# A Minibinder on the Surface of Surface-Adhesin E

## The surface the binder covers

The target is a surface-adhesin E family protein from *Spirabiliibacterium*, and the binder is a minibinder of 94 residues.

Target sequence: MKKWIIFCLGMCSLSTWANQWHYIADTLTGDKIYINLQRSRVLTDRVWVKVNFKKPRNDLGEQKGITHLMMEYQYSCDDWTIANRQTLIYGKHNKKIGQETNKKPQAQPMPDTAKDGILKTICRK

Starting binder sequence: MSLLEFAEEFAKKHNLKFRKGKVDKNSALIRVDDSLIEAQHNPKENEVKIYLRGLPSEKAIRLFDEFAEEVKKKFPELKVSASIPISAVLDAPQ

The surface considered here is mostly strand and loop. On the target, Leu69, Met71, Tyr73, Ile89 and Glu100 lie in strands. Leu28, Phe53 and the stretch from Arg57 to Leu60 lie in loops, as do Lys104 and the segment from Met110 to Thr113. Ala114 and Lys115 begin a short helical stretch near the C-terminus. The surface thus offers greasy patches, acidic groups and lysines close together, so a binder has to match each patch with suitable chemistry.

Every structure and every binding effect below is computed, read from how a structure prediction model scores the interface; none is measured. The template is the best design so far, and each mutant is compared with it. At the outset, the template is the starting design, for which the model settles on no reliable placement against the target.

## The binder's loops at 34 and 55, and its C-terminal segment at 89

The first mutant carries D34P/L55F, two loop substitutions. Relative to the template, D34P/L55F leaves the predicted association with the target essentially unaltered. Neither the template nor the mutant has a dependable pose, so no contacts can be compared. Proline removes a charge at 34 and phenylalanine adds an aromatic ring at 55, but the model does not show what either does. The template stays as it was.

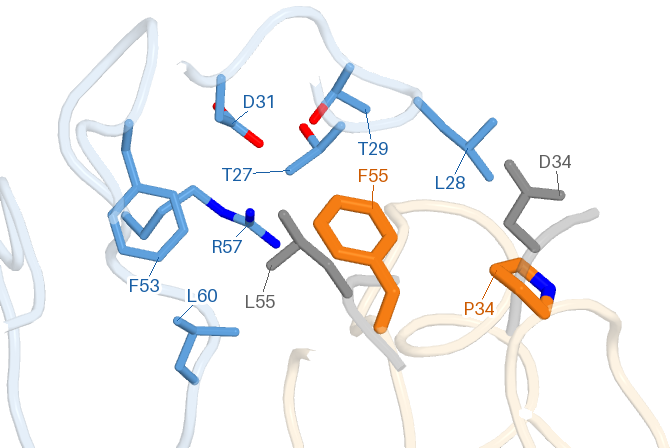
Close-up of D34P and L55F, with the old side chains gray, the new ones orange and target residues blue, including Leu28, Phe53 and Leu60. Here and below, any dashes link polar atoms that lie close in one sampled model; some don't hold up in repeat predictions, and the text doesn't count them.

The next mutant is V89A, in the loop near the binder's C-terminus. Following V89A, predicted binding to the target is enhanced. Val89 had no reliable placement; Ala89 makes light contact with the target's Leu69 and Met71. A small nonpolar side chain suits this greasy spot, and its reduced bulk may help, though so slight a contact hardly accounts for the whole gain. V89A enters the template.

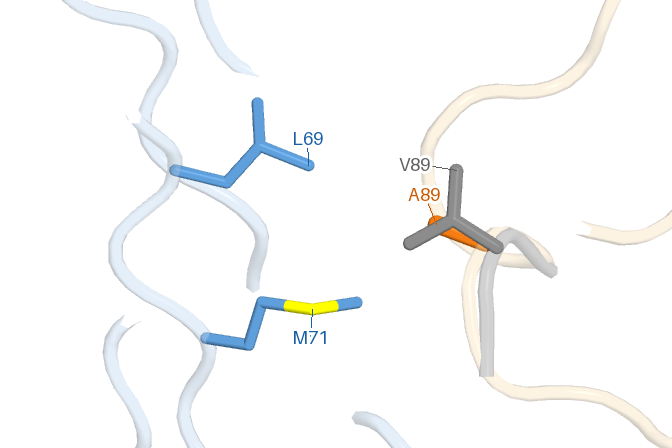
Close-up of V89A beside target residues Leu69 and Met71.

## Helix 2 at 58 and the C-terminal segment at 86

E58R changes a residue in the binder's second helix. On the matter of E58R, predicted binding suffers badly. Glu58 has no lasting contact with the target, and the Arg58 mutant has no trustworthy pose at all. The substitution reverses a charge, but the contacts do not say why that should be so costly. The template keeps Glu58.

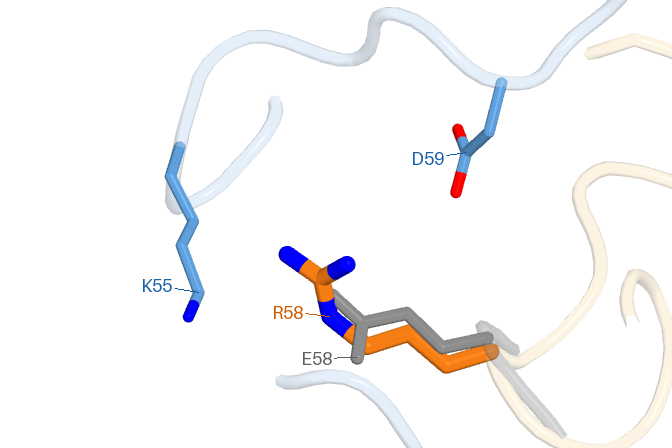
Close-up of E58R, the mutant laid onto the earlier design's pose, with target residues Lys55 and Asp59.

I86L swaps one greasy side chain for another of the same size. Taken on its own, I86L appears to favor binding in the model. Ile86 rests against the target's Leu60, Leu69 and Ile89, while its backbone hydrogen-bonds to Glu100. Leu86 keeps every one of these contacts. The list therefore does not explain the gain; a better fit of the differently branched side chain is only a possibility. Leu86 is carried forward.

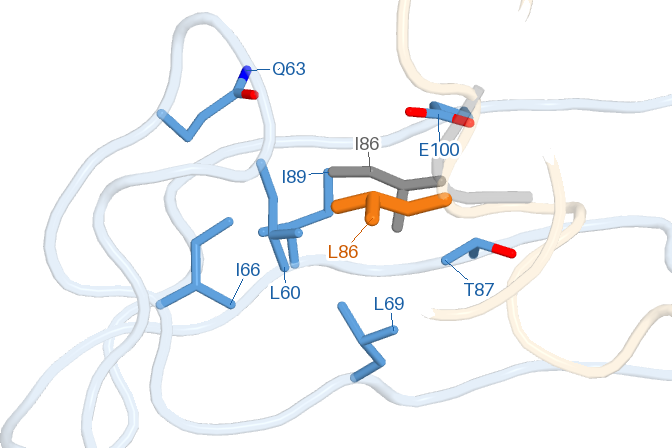
Close-up of I86L among target residues Leu60, Leu69, Ile89 and Glu100.

## The acidic positions 34 and 91

The mutant D34W/D91E alters two acidic loop residues of the binder. Relative to the template, D34W/D91E greatly weakens the predicted association with the target. Asp34 lies against the target's Leu28, and Asp91 forms a salt bridge with Lys115; in the mutant, the model no longer places either residue reliably. Glutamate keeps the negative charge, so loss of charge at 91 cannot be the explanation. Because the substitutions came together, neither can be singled out. The template is unchanged.

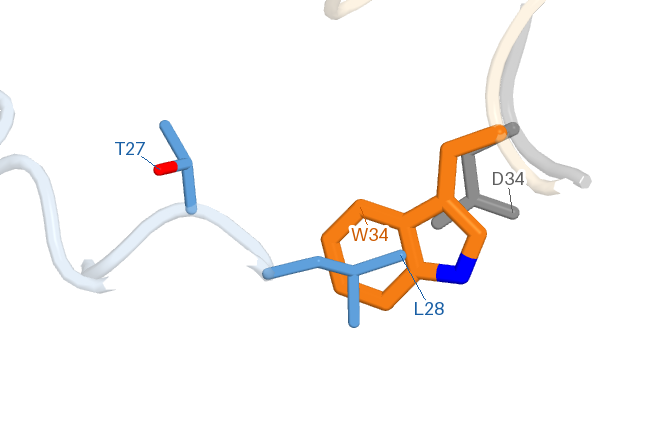
Close-up of D34W, the mutant laid onto the earlier design's pose, with target residues Thr27 and Leu28.

## Helix 2 at 61, and the loop at 55

I61K places a charged side chain where the second helix meets the target's Asp59. Following I61K, predicted binding to the target is essentially unaltered. Ile61 sits against Asp59, whereas Lys61 only grazes it. Opposite charges could attract here, but the model shows no salt bridge, which may be why the swap brings no gain. The template retains Ile61.

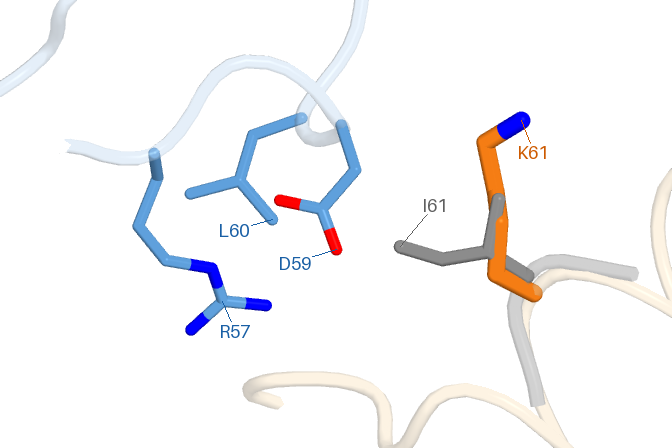
Close-up of I61K near target residues Arg57, Asp59 and Leu60.

I61V tests a smaller greasy residue at the same position. On the matter of I61V, predicted binding is about the same. Val61 maintains the contact with the target's Asp59, and the binder's Leu55 picks up a contact with Asp31. The added contact earns no visible advantage. With lysine and valine both tolerated, this position appears undemanding. Ile61 remains.

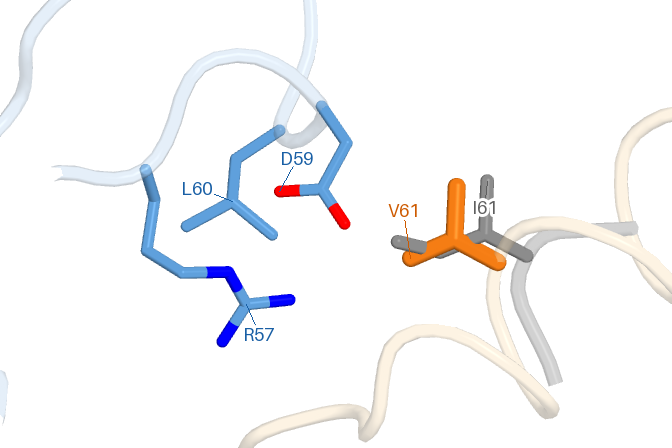
Close-up of I61V near target residues Arg57, Asp59 and Leu60.

L55I returns to the loop position where phenylalanine was tried earlier. Taken on its own, L55I appears to favor binding, according to the model. Leu55 lies against the target's Phe53, and Ile55 does the same. Both side chains are greasy and suit an aromatic neighbor, so the contact explains why isoleucine is accepted, but not why it is preferred. Ile55 joins the template.

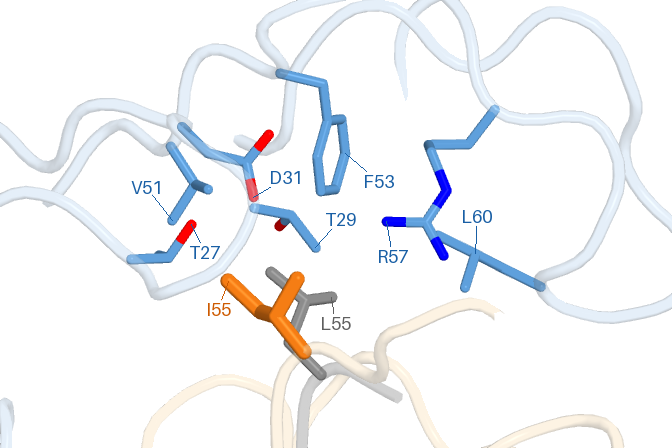
Close-up of L55I near target residues Phe53, Asp31 and Leu60.

## The C-terminal segment from 87 to 94, with helix 1

S87D replaces a small polar side chain with an acidic one. Relative to the template, S87D greatly weakens the predicted association with the target. Ser87 hydrogen-bonds to the target's Glu100, through its backbone and through a further hydrogen bond. Asp87 instead contacts Met71, hydrogen-bonds to Tyr73 and forms a salt bridge with Lys115, as the whole pose shifts. Ile55 loses Phe53, and the binder's Pro56 loses Arg57 and Leu60. A likely reason is that a second acid is unwelcome beside Glu100; the new salt bridge does not make up for the losses. Ser87 stays.

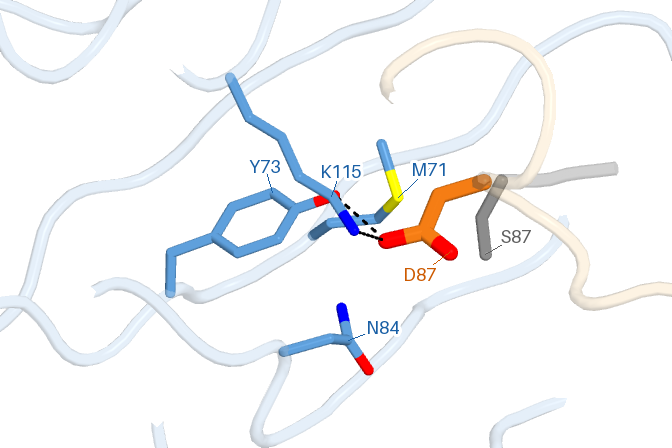
Close-up of S87D, the old binder laid onto the new pose, with target residues Met71, Tyr73, Asn84 and Lys115.

The mutant A89L/Q94H changes two positions in the same segment. Following A89L/Q94H, predicted binding to the target is sharply reduced. Ala89 sits against the target's Met71, while Leu89 only brushes Leu69; His94 gains a faint touch on Asp112. Meanwhile, the binder's Leu86 loses Leu60 and Leu69. Extra bulk at 89 may disturb its neighbors, but the histidine came along too, so the blame cannot be assigned. The template holds.

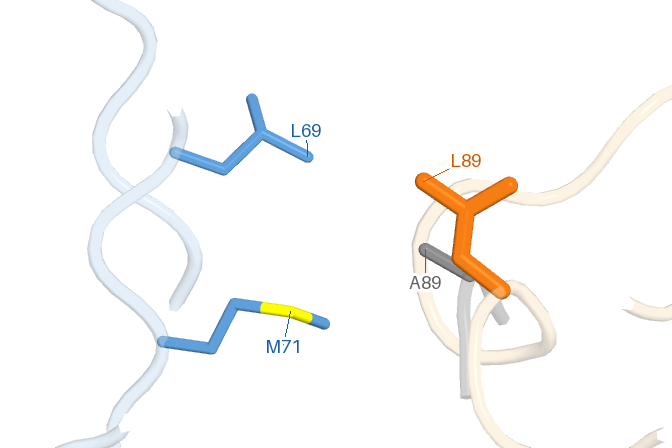
Close-up of A89L near target residues Leu69 and Met71.

The mutant L4F/A88K pairs a substitution in the first helix with one in the C-terminal loop. On the matter of L4F/A88K, predicted binding improves. Neither Leu4 nor Phe4 touches the target, and Lys88 lies near Lys104, a like charge that should not help by itself. The gains appear elsewhere: the binder's Leu36 and Pro93 reach Met110, and the backbones of Leu90 and Lys115 hydrogen-bond. The benefit may come through these neighbors, but it cannot be divided between the two substitutions. Both are carried forward.

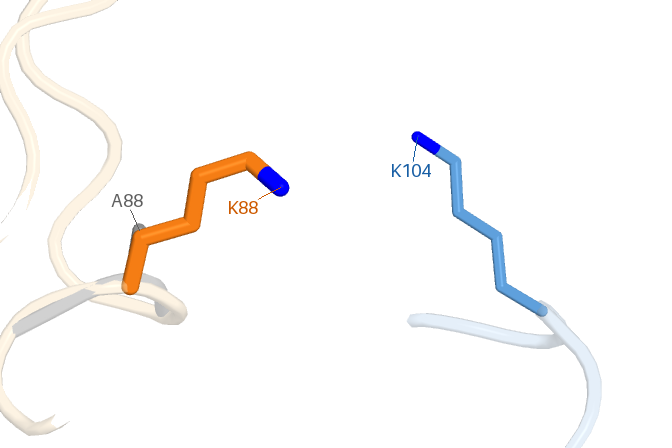
Close-up of A88K near target residue Lys104.

## Strand 3 and the loop at 57

A39V adds a little bulk to the binder's third strand. Taken on its own, A39V appears to be binding-neutral in the model. Neither Ala39 nor Val39 has a lasting contact with the target, which fits the flat result. The template keeps alanine.

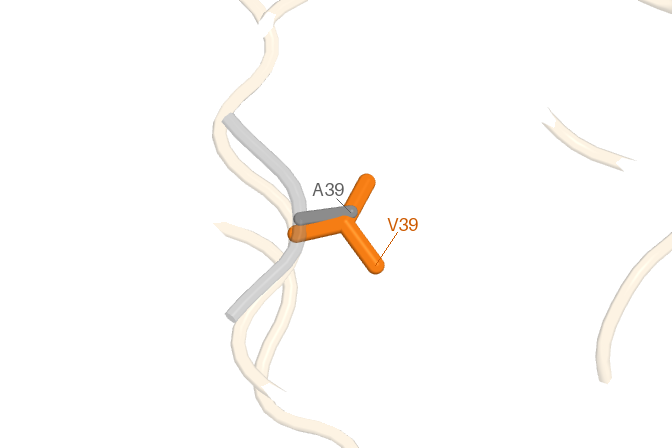
Close-up of A39V, with no target residue close enough to be drawn.

S57T adds a methyl group to a polar loop residue. Relative to the template, S57T does not noticeably alter the predicted association with the target. Ser57 lightly touches Thr29; Thr57 rests against Leu28 instead, and Ile55 gains a contact with Thr27. These modest exchanges seem to carry little weight. Ser57 is retained.

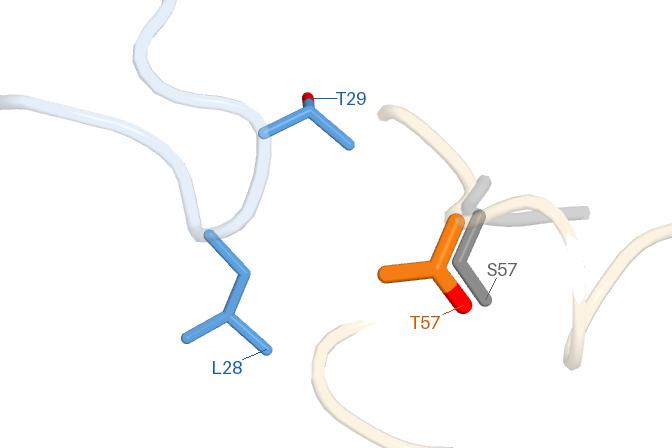
Close-up of S57T near target residues Leu28 and Thr29.

## Greasy and acidic contacts around the rim

The mutant I55K/P93L changes two greasy contact residues. Following I55K/P93L, predicted binding to the target is severely reduced. In the template, Ile55 meets Phe53, and Pro93 meets Met110 and Thr113; the mutant has no reliable pose. Lysine would bring a charge to a greasy contact, a plausible source of trouble, whereas leucine at 93 stays nonpolar. Still, the pair was tested together, and the cause remains open. The template is unchanged.

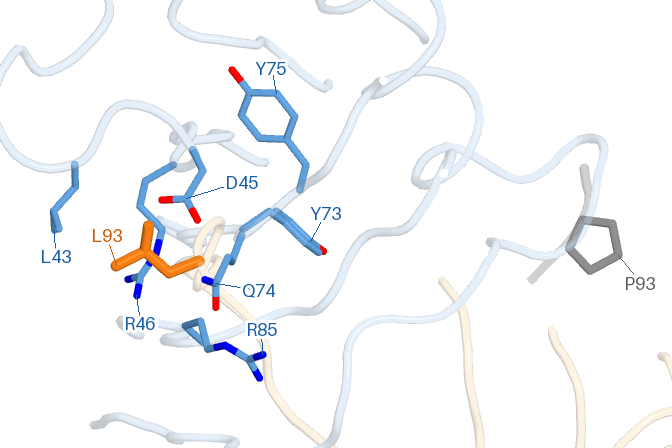
Close-up of P93L, the mutant laid onto the earlier design's pose, with nearby target residues including Tyr73, Tyr75 and Arg85.

The mutant L36Y/D91W puts aromatic rings at two contact positions. On the matter of L36Y/D91W, predicted binding suffers heavily. Leu36 loses Met110, and Asp91 loses both its packing and its salt bridge with Lys115. Contacts made by Leu90 and Pro93 disappear as well. Tryptophan cannot replace the negative charge that pairs with Lys115, which probably contributes, though the share due to tyrosine is unknown. Leu36 and Asp91 remain.

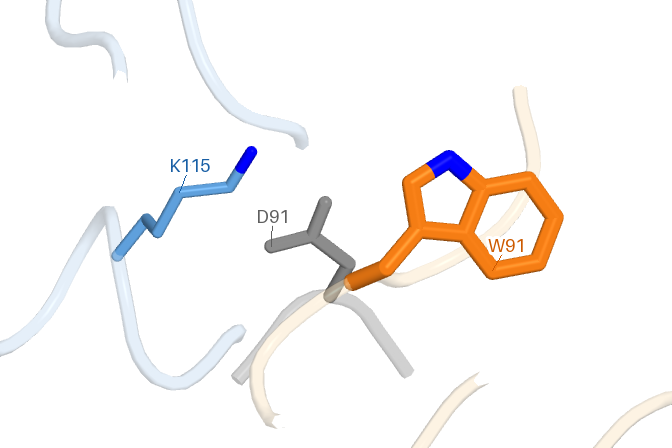
Close-up of D91W near target residue Lys115.

L86K puts a charge at the position where leucine replaced isoleucine. Taken on its own, L86K appears to disfavor binding strongly in the model. Leu86 sits among the target's Leu60, Leu69 and Ile89, with a backbone hydrogen bond to Glu100; with Lys86, the pose is no longer reliable. A charged side chain is poorly suited to so greasy a pocket, which is the likely reason. Leu86 stays.

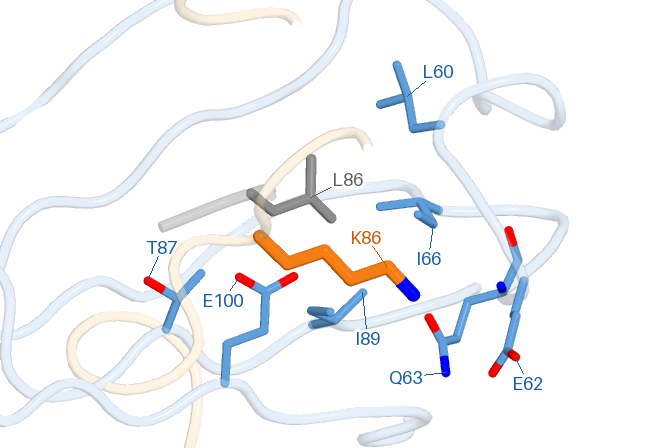
Close-up of L86K, the mutant laid onto the earlier design's pose, with target residues Leu60, Ile89 and Glu100.

## What this target wants from a binder

The best design overall is the template carrying L4F, L55I, I86L, A88K and V89A, and its predicted binding is far better than that of the start.

Final binder sequence: MSLFEFAEEFAKKHNLKFRKGKVDKNSALIRVDDSLIEAQHNPKENEVKIYLRGIPSEKAIRLFDEFAEEVKKKFPELKVSASIPLSKALDAPQ

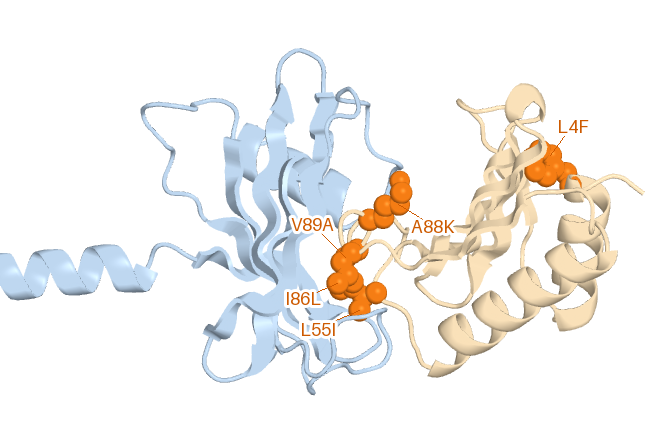
The whole final complex, with the target pale blue, the binder pale orange and the side chains that differ from the start shown as orange spheres.

The predictions favor a greasy core with polar partners around it. Position 86 carries much of the interface and wants a nonpolar side chain, leucine ahead of isoleucine, against the target's Leu60, Leu69 and Ile89; lysine there should be avoided. At 89, small alanine is favored over valine beside Leu69 and Met71, and leucine is suspect, though it was tried only alongside Q94H. At 55, isoleucine is favored over leucine against Phe53, while lysine is doubtful because it was tested only with P93L.

Around this core, Ser87 suits Glu100, and an acid at 87 is best avoided. Asp91 pairs with Lys115, yet both replacements were tested in company, so its exact requirement is unsettled. Leu36 and Pro93 supply nonpolar contacts to Met110, with the same caution. Positions 39, 57 and 61 tolerate the changes tried and offer little leverage. Glu58 is a warning: a residue without a lasting contact can still matter greatly, so the absence of a contact does not make a position free to change.